# Reshaping a minibinder against an AA1-like domain-containing protein

The site on this AA1-like domain-containing protein posed a mixed chemical problem. Its strands exposed hydrophobic side chains among polar and charged ones, so a binder had to cover a greasy patch while accommodating neighbours that prefer water. The starting point was a helical minibinder of 70 residues.

Target sequence: MRNSQAILKSLLLAATIAGTATALPANQTGIDEPEINAGWTFEAFSDGSCRINIHNAVGNINQPCTALPEQAFSYRFTSTTDPATGASFALNLFSSEGCQNRILTDDGKNGNCNTVLYESYNVVVS

Starting binder: QSEKEILLKLFQKMLDAVDENDEDYPEIKKDFEEFREELEKAPDDEKSIRKFYKKLWKYYKKYIRKRQKQ

The two are predicted to dock like this:
């Protein structure tokens, strides 16, 4: 339900305020969080036409497996591309709550509404 | 296109995902016809359409999700 990526952005800002000896990579302890200069947005909807929003997420790191709070029948996903490496983010949708049985991958280059039934998602560096 | 058409296409995709030889296939097909009939009679407003998406989800859990766990 809550957008954990917004929390991570706040922590990064707090780290720059500290201004102390800067050998502390506080935001580098996550094994599943490769850093790239790109971002993504994800919107989930309980209807098939992206009208009834039930979940929103935004981030600049990967998103671990996340179950939807309600039945999901459409989505929008966008991702930017790191200009230095060409890396970006991809959305994976799954037909189970635990991110098993992947049904599609979306590279976020088109932010169109997509009609599909799914139960969980993740976002990975691609 | 209309939300009713989207709902029917989604149910049809569910029916297409089930093996015709599955023991539940006749029941699923009967449920599809009943769903279509109820949807055609329903008011074309957001509350009614939301109810049909919830029904579609229940059918998905009953017929599709069960098979994926096995």
């Amino acid at each position: 339900m809550r957008n954990s990526q917004a929390i991570l952005k706040s922590l990064l800002l707090a780290a720059t305020i500290a201004g102390t000896a800067t050998a502390l990579p506080a935001n580098q302890t996550g094994i599943d969080e490769p850093e790239i200069n790109a971002g993504w947005t994800f919107e989930a909807f309980s209807d098939g036409s992206c009208r009834i929003n039930i979940h929103n997420a935004v981030g600049n790191i990967n998103q671990p497996c996340t179950a939807l709070p309600e039945q999901a029948f459409s989505y929008r996903f966008t991702s930017t591309t790191d200009p230095a490496t060409g890396a970006s983010f991809a959305l994976n949708l799954f037909s189970s709550e635990g991110c098993q049985n992947r049904i599609l991958t979306d590279d976020g280059k088109n932010g169109n509404c997509n009609t599909v039934l799914y139960e969980s998602y993740n976002v990975v560096v691609s | 296109q209309s939300e009713k058409e989207i709902l029917l296409k989604l149910f049809q995709k569910m029916l297409d995902a089930v093996d015709e030889n599955d023991e539940d296939y006749p029941e699923i097909k009967k449920d599809f016809e009943e769903f279509r009939e109820e949807l055609e009679k329903a008011p074309d407003d957001e509350k009614s359409i939301r109810k049909f998406y919830k029904k579609l989800w229940k059918y998905y859990k009953k017929y599709i999700r069960k098979r994926q766990k096995q």

All structures and outcomes described here came from computation, and none was measured in the laboratory.

The target's hydrophobic patch included Phe73, Val116 and Leu117, while Asp47, Arg51, Glu97 and Glu119 supplied the site's charges. The binder met this surface with helices 1 and 3. Each mutant was made from the current lead, the best design so far, and compared with it.

## I49M

I49M raised predicted affinity and was carried forward. Neither isoleucine nor the more flexible methionine made steady target contact from this helix 3 position, so the contacts did not explain the gain.

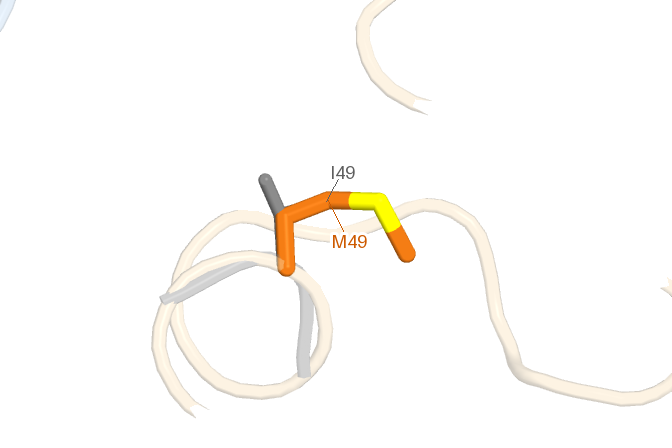
I49M, with the old binder laid onto the new pose, the old side chain gray and the new orange; target residues, blue in close-ups, were too distant to draw. Throughout, dashed lines are the polar contacts of just the one model drawn; a bond that most other predictions lack is treated as absent in the text.

## E3F/A17V

The helix 1 pair E3F/A17V was far inferior by the score. Binder Glu3 had hydrogen-bonded to target Ser49, despite lying near the like-charged Asp47, while binder Ala17 had no steady contact. Phenylalanine could not supply that bond, but the mutant lacked a reliable pose, and either replacement could have been responsible.

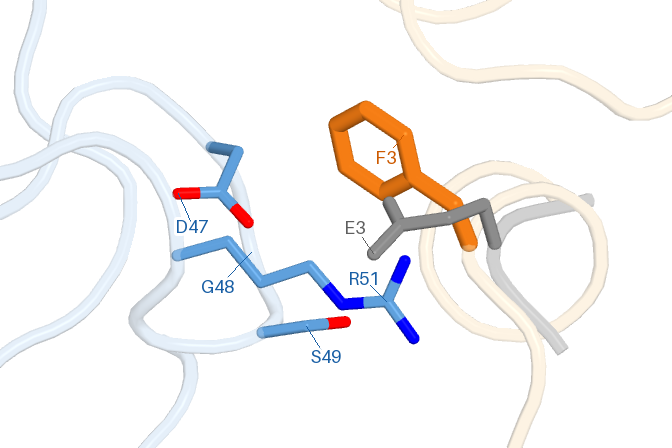
E3F laid onto the earlier pose, with target Asp47, Gly48, Ser49 and Arg51.

## R50H/K69N

With R50H/K69N, predicted affinity was much lower. The binder's Arg50, in helix 3, had only grazed target Ile52, and its loop residue Lys69 had no steady partner. Such sparse contacts did not explain why the mutant could no longer be placed with confidence.

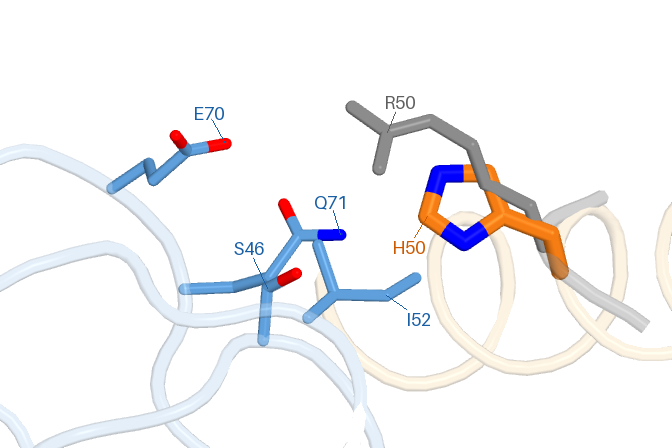
R50H, with target Ser46, Ile52, Glu70 and Gln71.

## K9E/W57E

K9E/W57E was superior by the score and became the current lead. In helix 3, binder Trp57 had rested against target Gln71, Phe73, Leu117 and Glu119, whereas Glu57 kept only Gln71. In helix 1, Glu9 reached target Thr115, where Lys9 had made no steady contact.

The pose shifted. Binder Leu10 and Leu56 now met target Leu117, and binder Lys13 hydrogen-bonded to the backbone of target Thr115. In exchange, binder Tyr60 lost its hydrogen bond to target Glu119, and binder Arg65 its salt bridge to target Glu97. Removing the bulky ring may have let the leucines settle onto the patch, although neither replacement was tested alone.

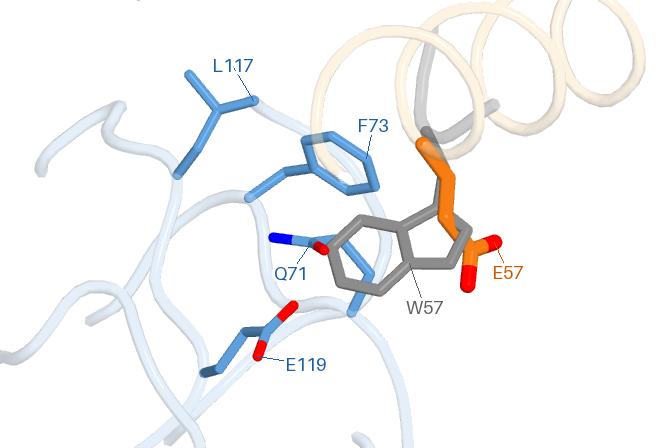
W57E, with target Gln71, Phe73, Leu117 and Glu119.

## L56I/R65K

Predicted affinity fell sharply with L56I/R65K, both in helix 3. Binder Leu56 had covered target Phe73 and Leu117, and binder Arg65 had formed a salt bridge with target Glu119. No dependable pose remained, suggesting that preserving hydrophobicity and charge was not enough when branching and reach changed.

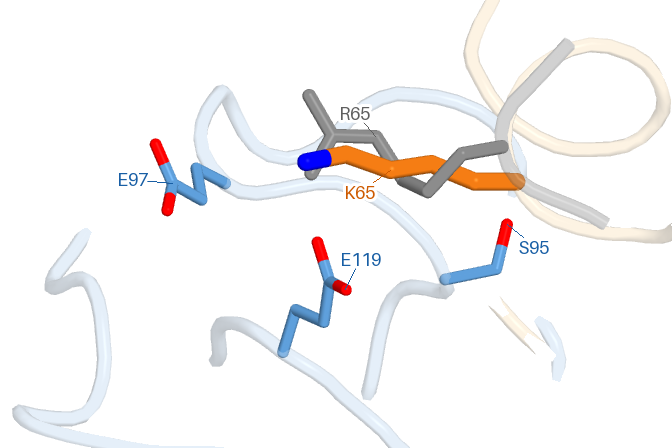
R65K laid onto the earlier pose, with target Ser95, Glu97 and Glu119.

## R65E

R65E alone was far inferior by the score. It put an acid in place of the binder's positive partner for target Glu119, probably turning attraction into repulsion. The mutant's placement became uncertain.

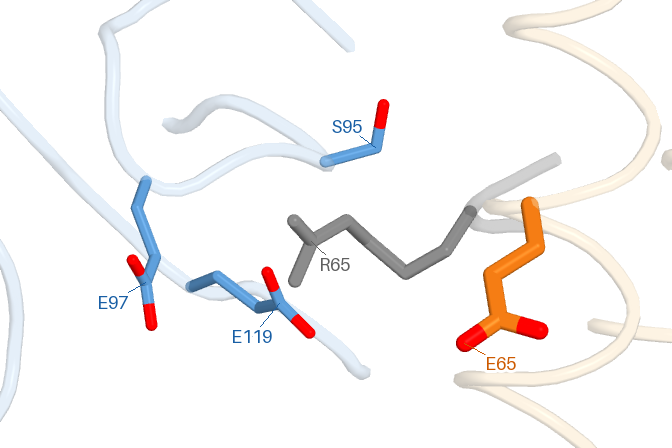
R65E laid onto the earlier pose, with target Ser95, Glu97 and Glu119.

## E3D/Y60F

E3D/Y60F gave much lower predicted affinity and no trustworthy pose. Binder Glu3 had formed a salt bridge with target Arg51. Binder Tyr60 had lain against target Gln71, Ser95, Leu117 and Glu119, hydrogen-bonding to the Ser95 backbone. Shortening the acid, deleting the hydroxyl, or both may have loosened these polar anchors.

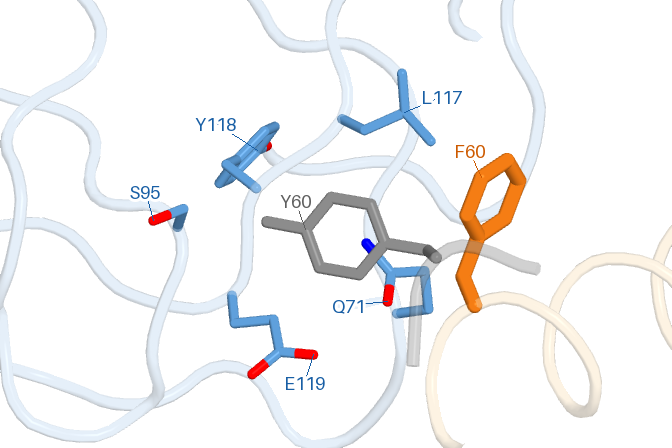
Y60F laid onto the earlier pose, with target Gln71, Ser95, Leu117, Tyr118 and Glu119.

## E3D/E57F

The mutant E3D/E57F was inferior by the score. Binder Asp3 kept the bridge to target Arg51, and binder Phe57 touched target Phe73 and Glu119 as well as Gln71. As the pose shifted, binder Arg50 gained target Ile52, but binder Glu9 lost target Thr115, and binder Leu10 lost target Val116 and Leu117. The extra packing by helix 3 apparently came at the expense of helix 1.

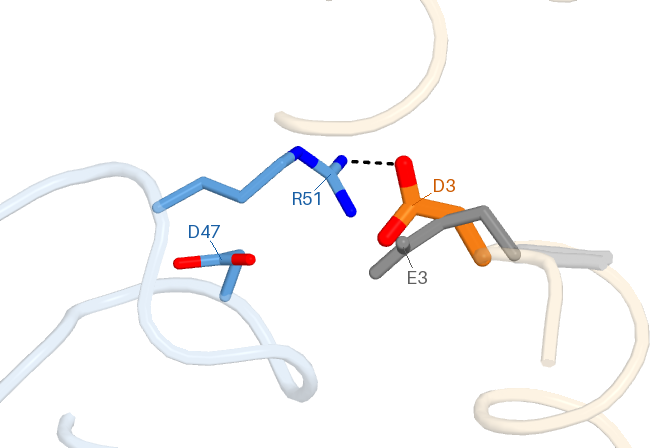
E3D, with the old binder laid onto the new pose, beside target Asp47 and Arg51.

## M14L

Predicted affinity was higher with M14L, which joined the current lead. Both methionine and leucine only brushed target Leu117 from helix 1, leaving the improvement without a clear explanation in the contacts.

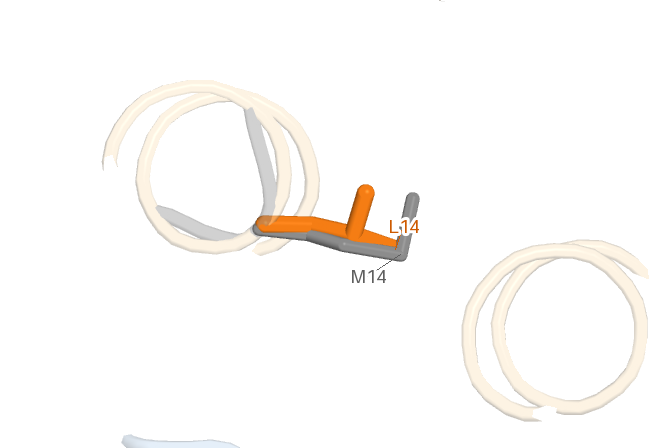
M14L, with no target residue near enough to draw.

## D44E/Q68Y

D44E/Q68Y proved superior by the score, and both replacements were kept. At the end of helix 3, binder Gln68 had hydrogen-bonded to target Ser95 and touched Ser96; Tyr68 instead leaned on target Asn101. The binder's loop position 44 had no steady contact before or after. The ring's new packing was a plausible cause, though it was not isolated.

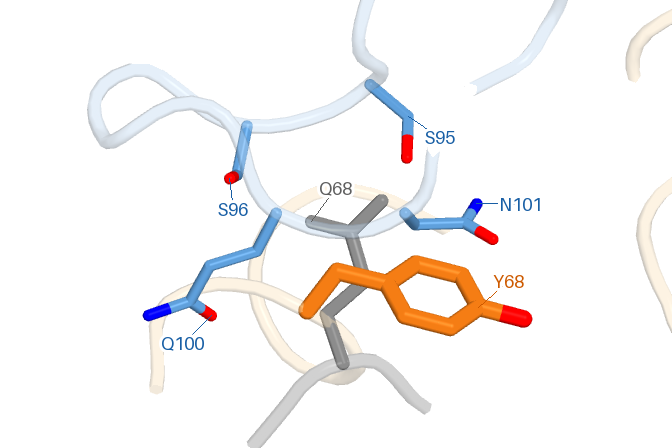
Q68Y, with target Ser95, Ser96, Gln100 and Asn101.

## E9Q/Y68M

E9Q/Y68M lowered predicted affinity greatly. Binder Gln9 still touched target Thr115, and binder Met68 reached target Ser95 and Ser96 besides Asn101. Binder Ile6 gained target Ser49, but binder Lys13 lost its hydrogen bond to the Thr115 backbone. Glu9, one helical turn away, may have helped orient that lysine, although losing the tyrosine could also have mattered.

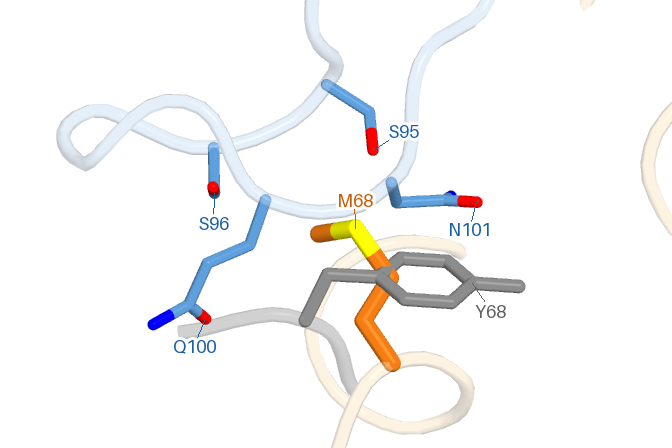
Y68M, with target Ser95, Ser96, Gln100 and Asn101.

## E46R/L56I

By the score, E46R/L56I was far inferior. In helix 3, binder Glu46 had made no steady contact, whereas Arg46 sat near the like charge of target Arg51. Binder Ile56 retained leucine's contact with target Phe73. Charge repulsion and isoleucine's weaker preference for helices were both possible causes.

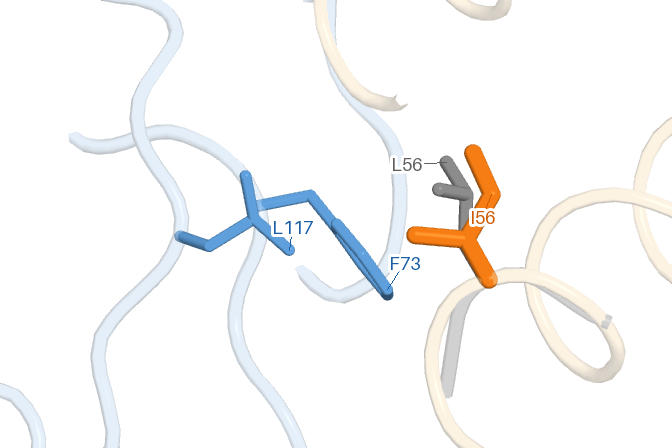
L56I, with target Phe73 and Leu117.

## R65E

Applied to the updated lead, R65E gave far lower predicted affinity and no reliable pose. Binder Arg65 had by now been bridging both target Glu97 and Glu119, so a glutamate would probably have faced two repelling acids.

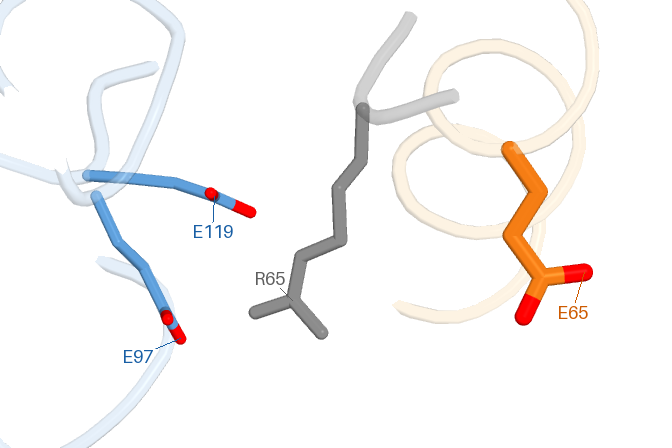
R65E laid onto the earlier pose, with target Glu97 and Glu119.

## E3D/R65E

Combining E3D/R65E produced a mutant far inferior by the score. It altered the binder's salt-bridge partners at both ends of the site, for target Arg51 and for target Glu97 and Glu119. No convincing pose emerged, as with the charge reversal alone.

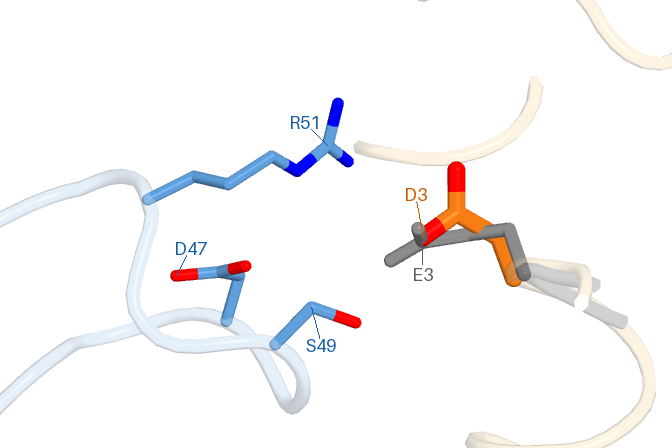
E3D laid onto the earlier pose, with target Asp47, Ser49 and Arg51.

## Y68M/K69N

Predicted affinity was lower for Y68M/K69N. Binder Met68 met target Ser95 and Ser96 instead of Asn101, and binder Asn69 lost lysine's glancing contact with target Gln100. Both mutants carrying Met68 had thus fallen behind, hinting at a preference for tyrosine, but each included a second replacement.

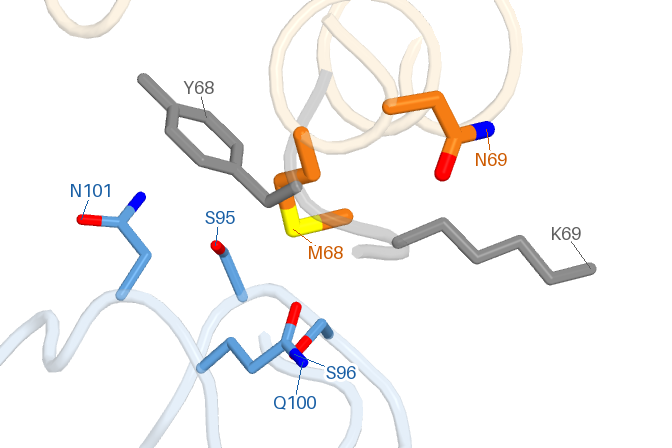
Y68M/K69N, with target Ser95, Ser96, Gln100 and Asn101.

## E57F

On its own, E57F was far inferior by the score. The ring kept contact with target Gln71 and added Phe73. Binder Tyr60 regained its hydrogen bond to target Glu119 but left Gln71, while binder Glu9 and Leu10 lost target Thr115 and Leu117, respectively. As with the original tryptophan, an aromatic group here seemed to keep helix 1 from seating fully.

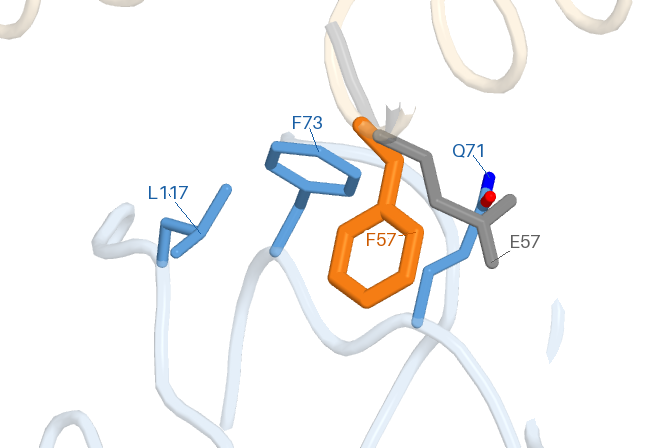
E57F, with target Gln71, Phe73 and Leu117.

## E3D

The single replacement E3D left predicted affinity much lower and the pose unresolved. Aspartate, one methylene shorter, may have reached target Arg51 less easily. It had made that bridge in the shifted pose of E3D/E57F, where the decline was smaller, so its cost probably depended on the surrounding design.

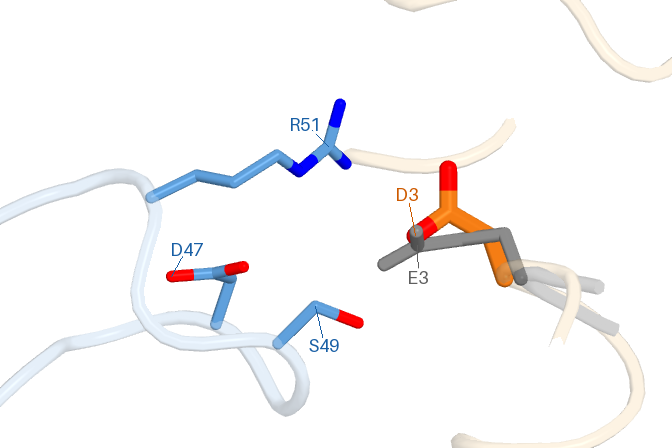
E3D laid onto the earlier pose, with target Asp47, Ser49 and Arg51.

## Y60T

Y60T brought a large drop in predicted affinity. Binder Thr60 lost tyrosine's hydrogen bond to the target Ser95 backbone and only skimmed target Gln71, Leu117 and Glu119. Binder Glu9 also lost target Thr115. A new hydrogen bond from binder Glu3 to target Ser49, and contact between binder Lys13 and target Leu117, did not compensate. Threonine was probably too short to fill the ring's space.

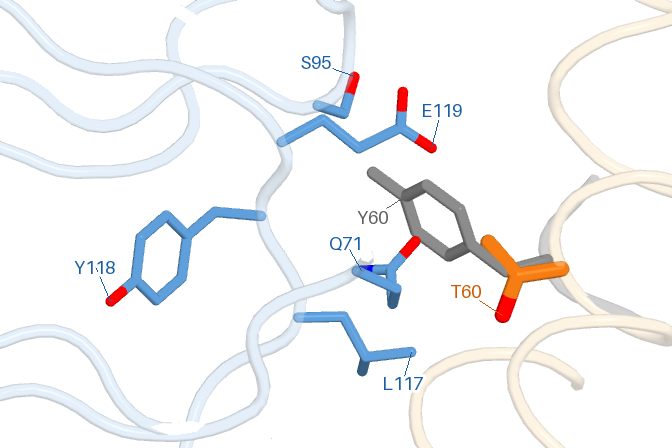
Y60T, with target Gln71, Ser95, Leu117, Tyr118 and Glu119.

## K9E/M14L/D44E/I49M/W57E/Q68Y

The best design overall carried K9E/M14L/D44E/I49M/W57E/Q68Y. Its predicted affinity was much higher than that of the starting binder, and its interface was modelled with confidence.

Final binder: QSEKEILLELFQKLLDAVDENDEDYPEIKKDFEEFREELEKAPEDEKSMRKFYKKLEKYYKKYIRKRYKQ

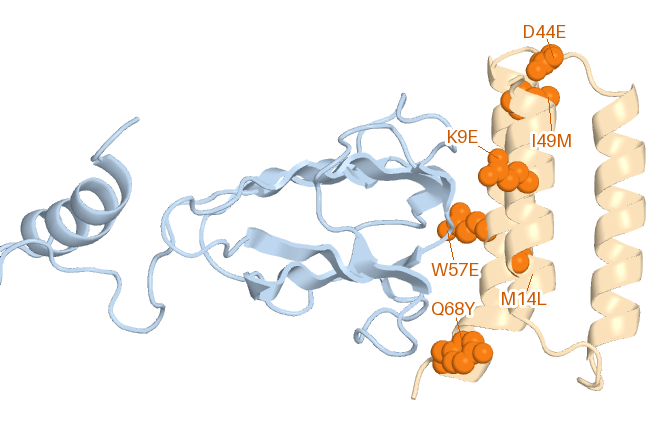
The final complex, with the target pale blue, the binder pale orange and side chains that differ from the start as orange spheres.

## What this target wanted from a binder

The predictions favored a hydrophobic centre, with binder Leu10 against target Phe73, Thr115, Val116 and Leu117, and binder Tyr53 and Leu56 also covering Phe73. Binder Ile6 touched target Gly48, whose backbone hydrogen-bonded to Tyr53. Of these binder positions, only 56 was varied, and never alone.

Around that centre, they favored long, complementary charges: binder Glu3 for target Arg51, and binder Arg65 for target Glu97 and Glu119. Tyrosine suited binder position 60, combining broad packing with a bond to the target Ser95 backbone. Evidence from paired replacements also supported binder Tyr68 at target Asn101, and binder Glu9 beside Lys13 at target Thr115.

The clearest things to avoid in the binder were an acid at 65, aspartate at 3, a small residue like threonine at 60 and phenylalanine at 57. At that last position, the predictions preferred glutamate, which touched less of the target itself but appeared to let helix 1 fit more closely.